# Substitutions in a nanobody against a HIT domain-containing protein

The target is a HIT domain-containing protein from unclassified Chloroflexota.

Target sequence: MGLSSLRGDRAVRCRLVGSDCQICAKHRGEGPLGGELVTRIDGFWIYHAPAGKDGLASLGHLLIESDRHAPYLDNLNKTEAAALGRLRTRLAGALRAELAVEQVFAAVIGRGIAHFHEHVFARHAGTPDDVPWHLSDEAAPRADRAAVTELARRLGQRLTTT

Starting nanobody, numbered sequentially along the chain: QVQLVESGGGLVQPGGSLRLSCVASGFTDDDWVSNWFRQAPGKEREFVAGVLRPLNTTYYADSVKGRFTVSRDDAKNTVYLQMNSLKPEDTGVYYCKRSVFLGYDALWGQGTQVTVSS

This is the structural model for those sequences.
Amino acid sequence: MGLSSLRGDRAVRCRLVGSDCQICAKHRGEGPLGGELVTRIDGFWIYHAPAGKDGLASLGHLLIESDRHAPYLDNLNKTEAAALGRLRTRLAGALRAELAVEQVFAAVIGRGIAHFHEHVFARHAGTPDDVPWHLSDEAAPRADRAAVTELARRLGQRLTTT
Amino acid sequence: QVQLVESGGGLVQPGGSLRLSCVASGFTDDDWVSNWFRQAPGKEREFVAGVLRPLNTTYYADSVKGRFTVSRDDAKNTVYLQMNSLKPEDTGVYYCKRSVFLGYDALWGQGTQVTVSS
Repeated sequence: MGLSSLRGDRAVRCRLVGSDCQICAKHRGEGPLGGELVTRIDGFWIYHAPAGKDGLASLGHLLIESDRHAPYLDNLNKTEAAALGRLRTRLAGALRAELAVEQVFAAVIGRGIAHFHEHVFARHAGTPDDVPWHLSDEAAPRADRAAVTELARRLGQRLTTT
Repeated sequence: QVQLVESGGGLVQPGGSLRLSCVASGFTDDDWVSNWFRQAPGKEREFVAGVLRPLNTTYYADSVKGRFTVSRDDAKNTVYLQMNSLKPEDTGVYYCKRSVFLGYDALWGQGTQVTVSS
């Protein structure tokens, strides 16, 4: 049954196309999804989020993506769940070490692509107090590709040496 | 074609007011964040104010809090920035930006000039 038979259920389409999953394809170096690879560690891929069409990215917006095609948070196995818990705290520490950070936040959303991914993002020092915590990324410094590549490389060094 | 178009800029004396508009066309997402940024010559773009949909959360840079108000009219697909008690340091090109929560792409307008001088 082709995608044309699905009556507007985007979540169902994502679940049914594991081999066509855009995050799986990204991990194979294929498809339209981008990002600057930080490292692969403990069953996860870690990226800095890509620049948008304007060529700029929110500095310190990271993605943790499961290696296995596990659609949602509750589909992670015990080993993956334990590794994820340790990994998000290590990433928060690495962001604090590399950037002037007020706080690091994390969110699992996943409404668009049914392949587990978690956002880990910085609230930079100097962010106006009135900016809601979950919108910290909207007020982040806008970084070009060179700055993003440098941050990703430094974060990878920290994660592979500790 | 998806576009944002700012309008309402101009020359105003200190203490005056302006209302900027940002009209979105072709944008179809129900959940979005719209922010105003400004840029003075030789400086980086800085955040000014923002609004979230469908929640009516608004937020402001410290330098404009109490003077500026952001609002939206969903029927017109328009976001406004009401700027009161304007100061010379508010001078710059004002841009609207629209994105989805934690998305990677953002849509920017072309900007509208605001000049505050005696």

Every structure and outcome described here is a computational prediction, not a measurement.

## Design 1: leucine in place of Val100

The starting nanobody is the first template, and its Val100, in CDR3, only grazes the target's Glu138. With leucine here, computed binding goes down. The model cannot place this variant reliably, and so faint an original contact does little to explain why.

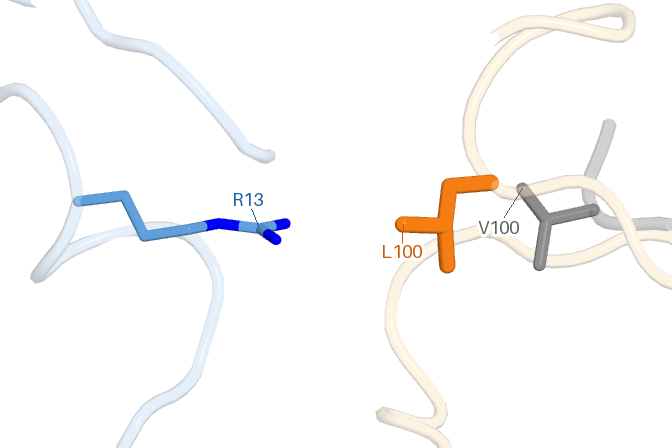
Leucine in place of Val100 with the target's Arg13, showing the old side chain in gray, the new one in orange and target residues in blue. Each close-up shows one of several predicted models, with close polar atoms joined by dashes; a bond that most other predictions lack is treated as absent in the text.

## Design 2: tryptophan in place of Tyr104, phenylalanine in place of Asp105

In CDR3, Tyr104 rests against the target's Ala49, Pro50 and Leu63, while Asp105 hydrogen-bonds to the backbone of its Lys53. The pair is predicted to destabilize the complex, and the binding arrangement becomes uncertain. Phenylalanine cannot make aspartate's hydrogen bond, and tryptophan may be too bulky.

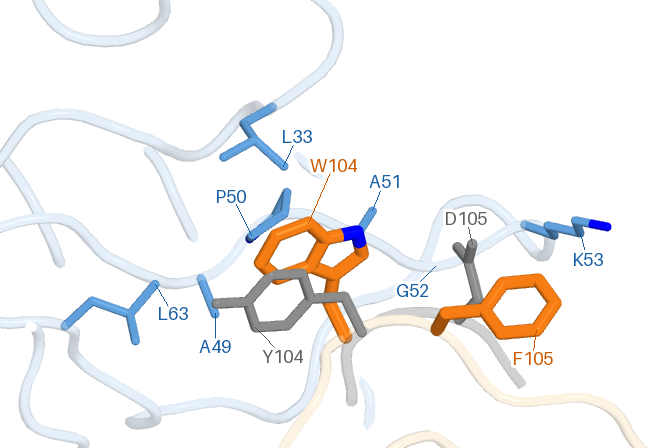
Tryptophan in place of Tyr104 and phenylalanine in place of Asp105, with target residues including Pro50, Lys53 and Leu63.

## Design 3: threonine in place of Val33, tyrosine in place of Phe101

Val33 in CDR1 contacts the target's Glu138, and Phe101 in CDR3 lies against its Ile109, His134 and Leu135. This design is predicted to bind worse, with no dependable placement. Each substitution introduces a hydroxyl that may be costly to bury without a partner.

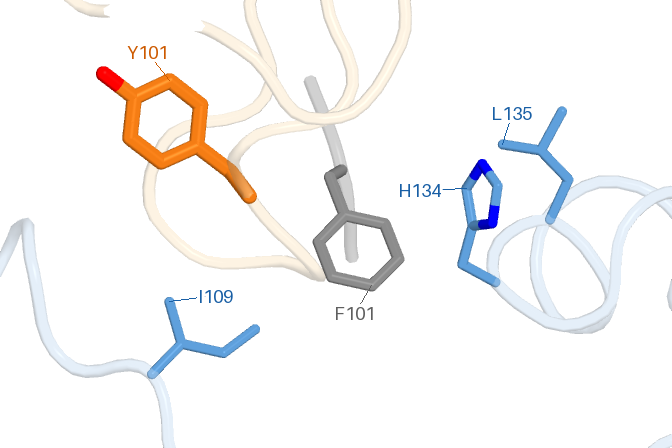
Tyrosine in place of Phe101, with the target's Ile109, His134 and Leu135.

## Design 4: asparagine in place of Leu52, serine in place of Tyr104

Leu52 in CDR2 just brushes the target's His134, and Tyr104 covers its Ala49, Pro50 and Leu63. Computed binding goes up, and this design becomes the template.

Asn52 hydrogen-bonds to His134, while Ser104 only skims the target's Pro50, Ala51 and Gly52. The nanobody shifts, bringing Asp31 against the target's Arg111 and Leu55 against its Trp133 and His134. Val33 loses its hold on the target's Glu138, and framework Phe47 leaves its Pro128 and Val131. The new hydrogen bond plausibly helps, though the smaller serine may also let the nanobody resettle.

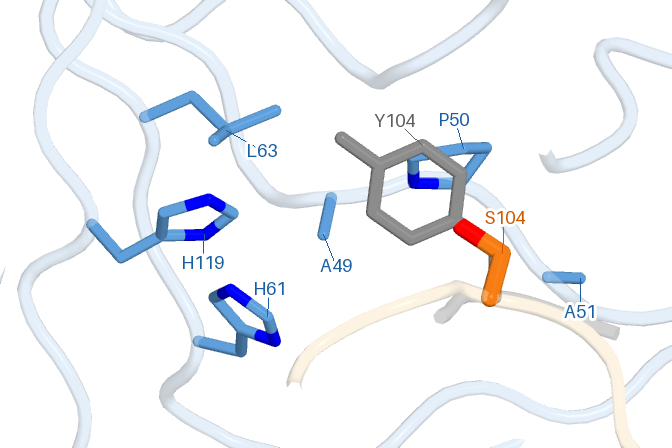
Serine in place of Tyr104, with target residues including Ala49, Pro50 and Leu63.

## Design 5: leucine in place of Pro54, serine in place of Ala106

Neither Pro54 in CDR2 nor Ala106 in CDR3 has a consistent target contact. The predicted effect is positive, and both substitutions pass into the template. Leu54 reaches the target's Ile109, while Ser106 finds no steady partner. The added hydrophobic contact is a possible explanation, but either change could also alter its loop's shape.

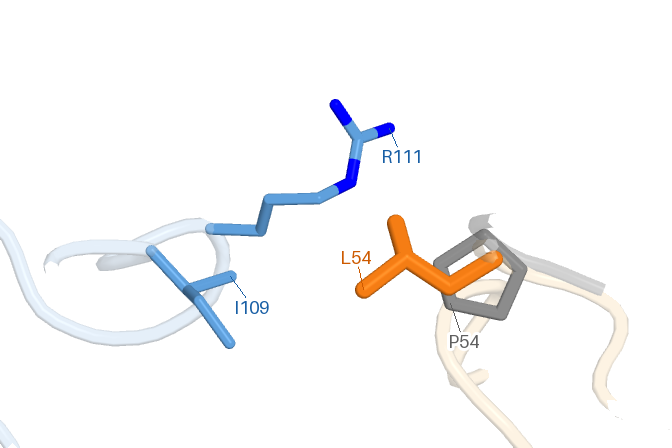
Leucine in place of Pro54, with the target's Ile109 and Arg111.

## Design 6: isoleucine in place of Phe101, proline in place of Asp105

Phe101 now touches the target's Ile109 and His134, and Asp105 still bonds to the backbone of its Lys53. The combination is predicted to be very damaging, and no trustworthy complex emerges. It removes both an aromatic face and a hydrogen bond, and proline may also distort CDR3.

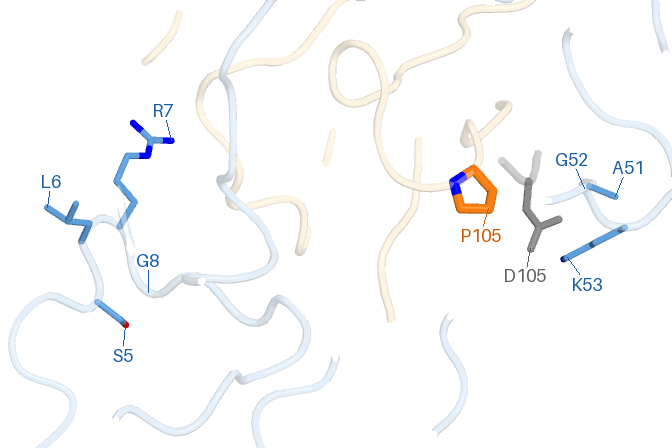
Proline in place of Asp105, with target residues including Arg7, Gly52 and Lys53.

## Design 7: methionine in place of Tyr59, isoleucine in place of Leu107

Tyr59 in CDR2 lies across the target's Pro132, His134 and Leu135, whereas Leu107 in CDR3 has no regular partner. Computed binding goes down sharply, leaving the nanobody's position unresolved. Flexible methionine may cover this patch less well than a flat ring, although isoleucine could contribute too.

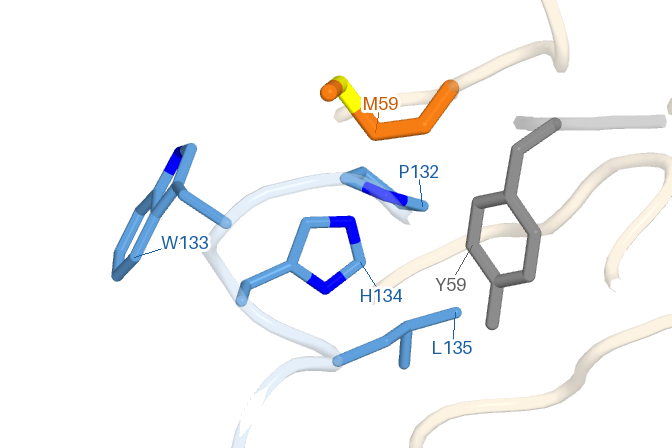
Methionine in place of Tyr59, with the target's Pro132, Trp133, His134 and Leu135.

## Design 8: lysine in place of Ser104, glutamine in place of Asp105

Ser104 sits against the target's Pro50, and Asp105 bonds to the backbone of its Lys53. This design is predicted to bind much worse and cannot be positioned with confidence. Both side chains lengthen, and a negative charge gives way to a positive one near the target's lysine, so reach and charge are both suspects.

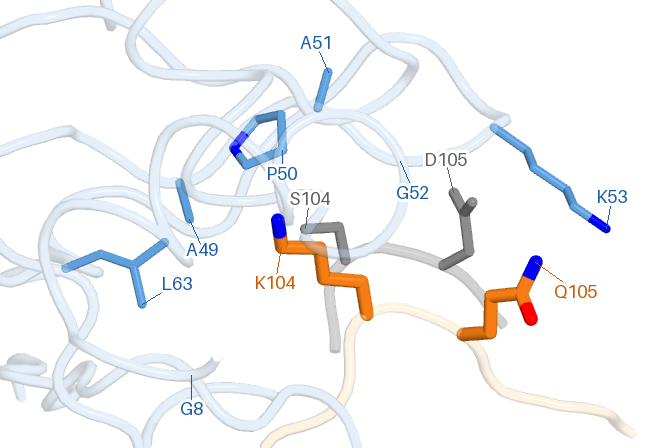
Lysine in place of Ser104 and glutamine in place of Asp105, with target residues including Pro50 and Lys53.

## Design 9: tyrosine in place of Val33, glutamine in place of Leu55

Val33 lightly touches the target's Leu135 and Glu138, and Leu55 in CDR2 leans on its Trp133 and His134. The predicted effect is strongly negative, with no clear binding arrangement. Tyrosine may crowd the interface, or polar glutamine may suit those rings less well than leucine.

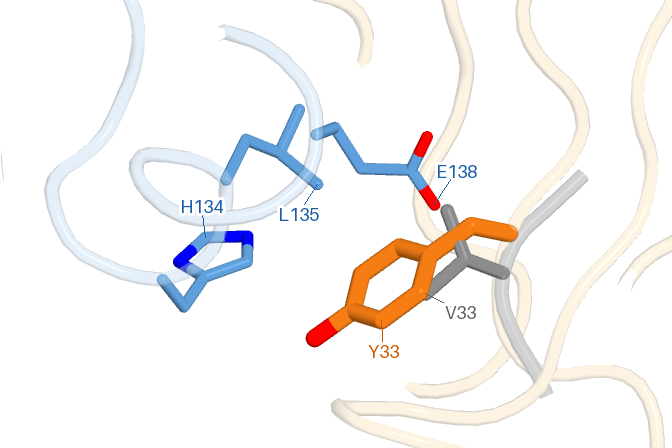
Tyrosine in place of Val33, with the target's His134, Leu135 and Glu138.

## Design 10: asparagine in place of Asp29, isoleucine in place of Leu102

Asp29 in CDR1 makes no lasting contact, while Leu102 in CDR3 nestles among the target's His61, His119, Phe121 and Asp137. The substitutions are predicted to destabilize the complex severely, and its geometry becomes unreliable. Isoleucine branches closer to the backbone and may fit this pocket poorly, though the lost charge could matter as well.

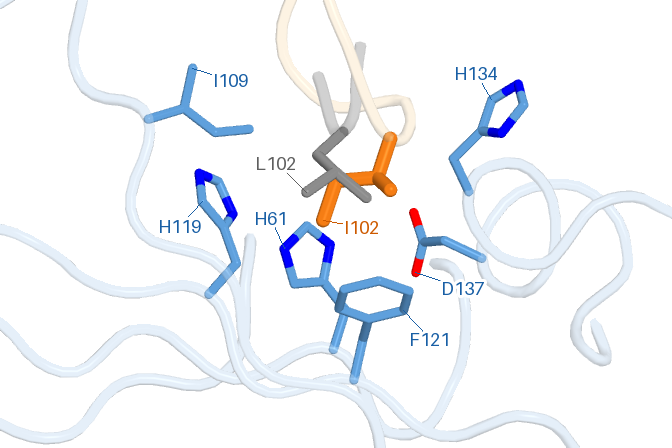
Isoleucine in place of Leu102, with target residues including His61, His119, Phe121 and Asp137.

## Design 11: phenylalanine in place of Asp29, serine in place of Gly103

Neither Asp29 nor Gly103, in CDR3, touches the target consistently. Computed binding goes down. Phe29 meets the target's Arg13 and Ser103 finds no steady partner, while the nanobody shifts and Ser104 loses the target's Pro50. CDR3 may need glycine's flexibility, or the missing aspartate may be responsible.

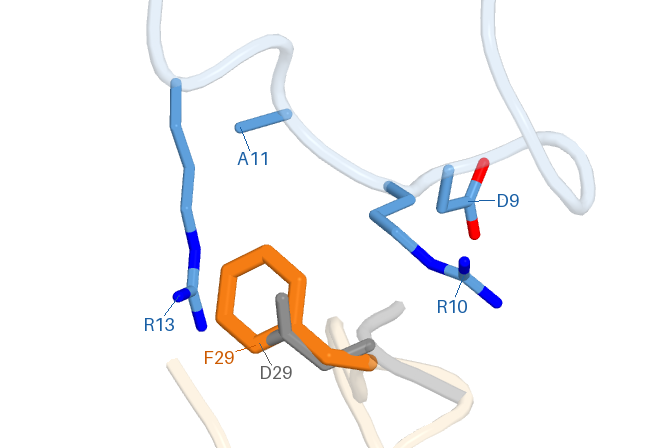
Phenylalanine in place of Asp29, with target residues including Arg10 and Arg13.

## Design 12: glycine in place of Phe27, serine in place of Phe101

Phe27 in CDR1 has no stable target contact, while Phe101 meets the target's Ile109 and His134. The pair is predicted to be highly damaging, and the model finds no convincing placement. Serine leaves little surface to cover Ile109, and glycine may loosen CDR1.

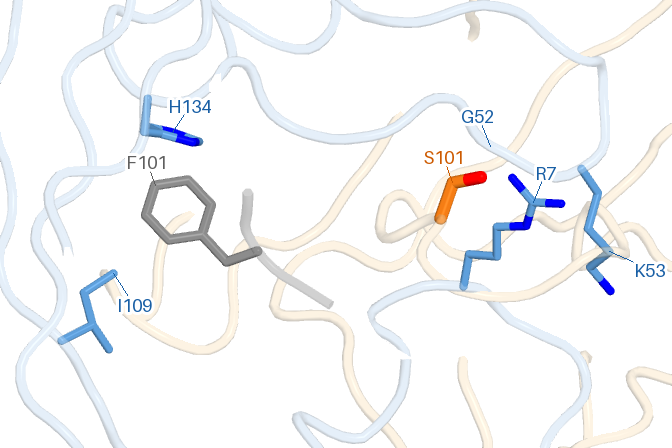
Serine in place of Phe101, laid onto the earlier design's pose, with target residues including Ile109 and His134.

## Design 13: leucine in place of Thr57

Thr57 in CDR2 rests against the target's His134. Leucine is predicted to be tolerated, with computed binding about the same, so the template keeps threonine. The nanobody shifts and Leu57 only grazes His134, which suggests that close contact from this position is not essential.

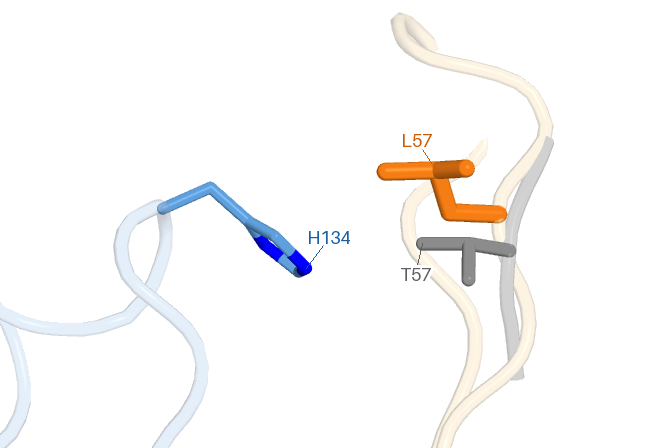
Leucine in place of Thr57, with the target's His134.

## Design 14: leucine in place of Asn52, alanine in place of Ser106

Asn52 hydrogen-bonds to the target's His134, and Ser106 has no steady contact. Restoring both starting residues gives a design predicted to bind worse. Leu52 touches His134 without bonding to it, and Ala106 remains unengaged. As the nanobody shifts, Phe47 gains the target's Leu135 but Leu55 loses His134. The missing hydrogen bond is a likely cause, though this pair cannot isolate it.

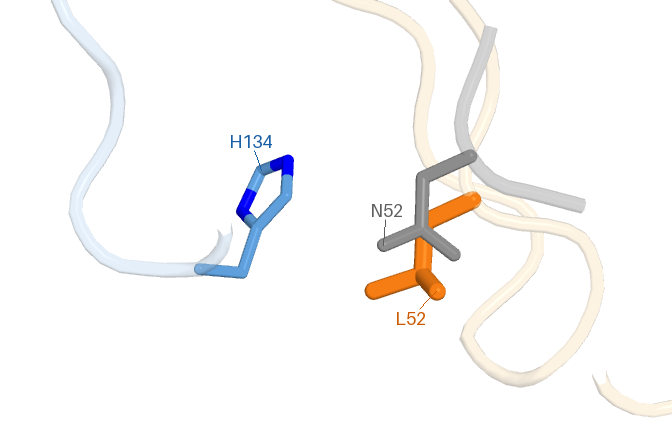
Leucine in place of Asn52, with the target's His134.

## Design 15: threonine in place of Asn52, serine in place of Tyr59

Asn52 bonds to the target's His134, and Tyr59 spans its Pro132, His134 and Leu135. Computed binding goes down steeply, and the nanobody has no well-defined position. Threonine may be too short to keep the bond, and serine cannot replace the ring's broad surface.

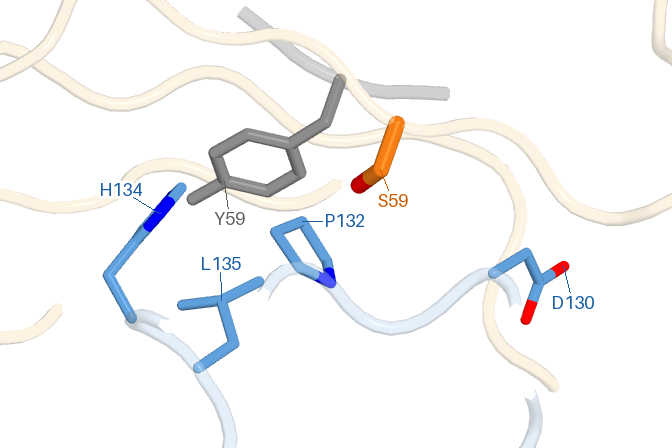
Serine in place of Tyr59, with the target's Asp130, Pro132, His134 and Leu135.

## Design 16: leucine in place of Asn52

This time Asn52, the hydrogen-bond partner of the target's His134, changes alone. The predicted effect is negative.

Leu52 contacts the target's Trp133 and His134, and the nanobody shifts. Its Asn35 and Phe47 pick up the target's Leu135, and Phe47 also reaches Pro132. However, Asn35 loses its bond to the target's Glu138, Leu55 leaves His134, and Tyr59 leaves Leu135. Asparagine's bond therefore seems to help align the surrounding interface in a way that hydrophobic contact cannot.

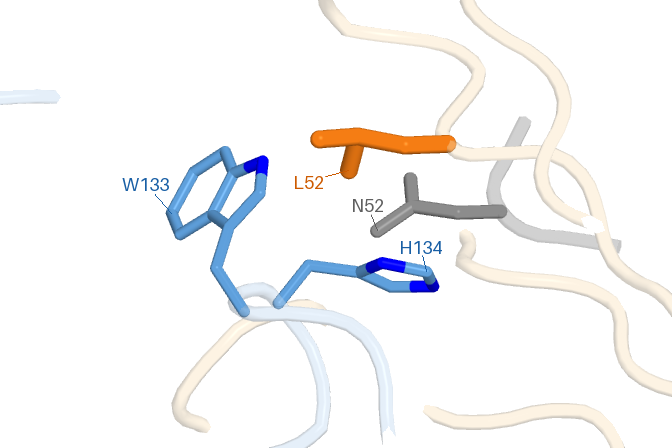
Leucine in place of Asn52, with the target's Trp133 and His134.

## Design 17: tryptophan in place of Phe101

Phe101 lies against the target's Ile109 and His134. Tryptophan is predicted to be advantageous and joins the template.

Trp101 keeps those contacts, adds the target's Trp133 and hydrogen-bonds to the backbone of His134. Framework Asp62 gains a backbone hydrogen bond with the target's Asp130, while Leu54 loses Ile109 and Leu55 loses Trp133. The indole probably suits this site because it combines a broad face with an NH donor. Tyrosine also has a donor, but at the ring's tip, and it was tried only alongside another substitution.

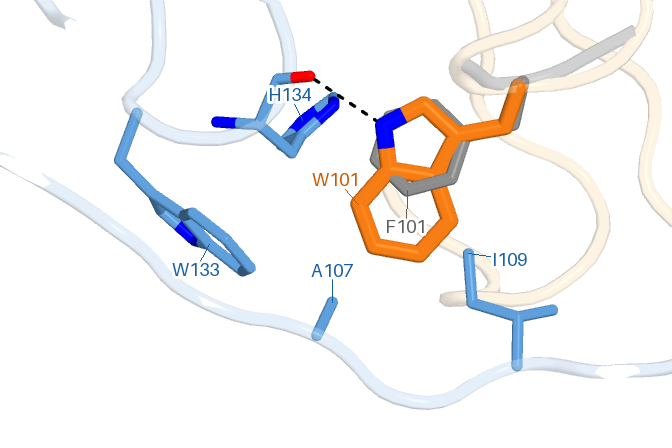
Tryptophan in place of Phe101, with the target's Ala107, Ile109, Trp133 and His134.

## Design 18: phenylalanine in place of Leu102

Leu102 sits against the target's His119, Phe121 and Asp137. With phenylalanine, the nanobody is predicted to bind far worse, so leucine stays. Phe102 keeps these neighbors and adds the target's His61 and Ile109, so lost contacts do not explain the result. Taken with the isoleucine design, this suggests a pocket selective for shape, where a rigid ring may fit awkwardly.

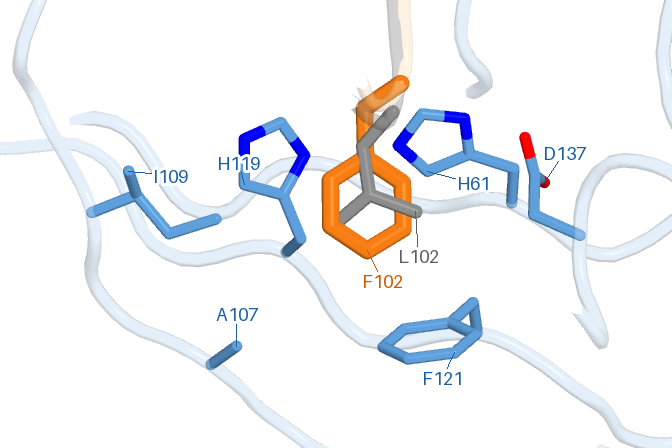
Phenylalanine in place of Leu102, with target residues including His61, Ile109, His119 and Phe121.

## What this target wants from a binder

Design 17 is the best overall, carrying Asn52, Leu54, Trp101, Ser104 and Ser106. It is predicted to bind far better than the starting nanobody, although its modelled interface is only moderately confident.

Final sequence: QVQLVESGGGLVQPGGSLRLSCVASGFTDDDWVSNWFRQAPGKEREFVAGVNRLLNTTYYADSVKGRFTVSRDDAKNTVYLQMNSLKPEDTGVYYCKRSVWLGSDSLWGQGTQVTVSS

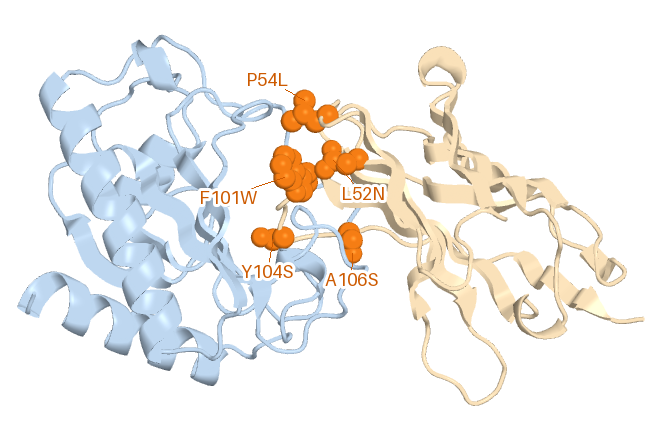
The whole final complex, with the target in pale blue, the nanobody in pale orange and side chains that differ from the start as orange spheres.

The predictions favor surrounding the target's His134 with hydrogen bonds and close packing. The clearest evidence, from single substitutions, supports asparagine at nanobody position 52, tryptophan at 101 and leucine at 102, where it fits against the target's His119, Phe121 and Asp137. Paired substitutions also point to an aromatic ring at 59 and a hydrophobic side chain at 55, while 57 accepts threonine or leucine.

Polar contacts complete the modelled interface. The nanobody's Ser104 and Asp105 bond to the target backbone at Pro50 and Lys53, suggesting that short polar side chains suit that stretch. Its Asn35 and Lys97 engage the target's Glu138, and its Asp29 and Asp30 form salt bridges with the target's Arg10 and Arg111, although none of these contacts was tested alone.

The predictions disfavor leucine at 52 or 100 and phenylalanine at 102. Less directly, they argue against shrinking the rings at 59 and 101, enlarging Ser104 or replacing Asp105. On this target, they reward well-placed hydrogen bonds and matching shape more reliably than extra hydrophobic bulk.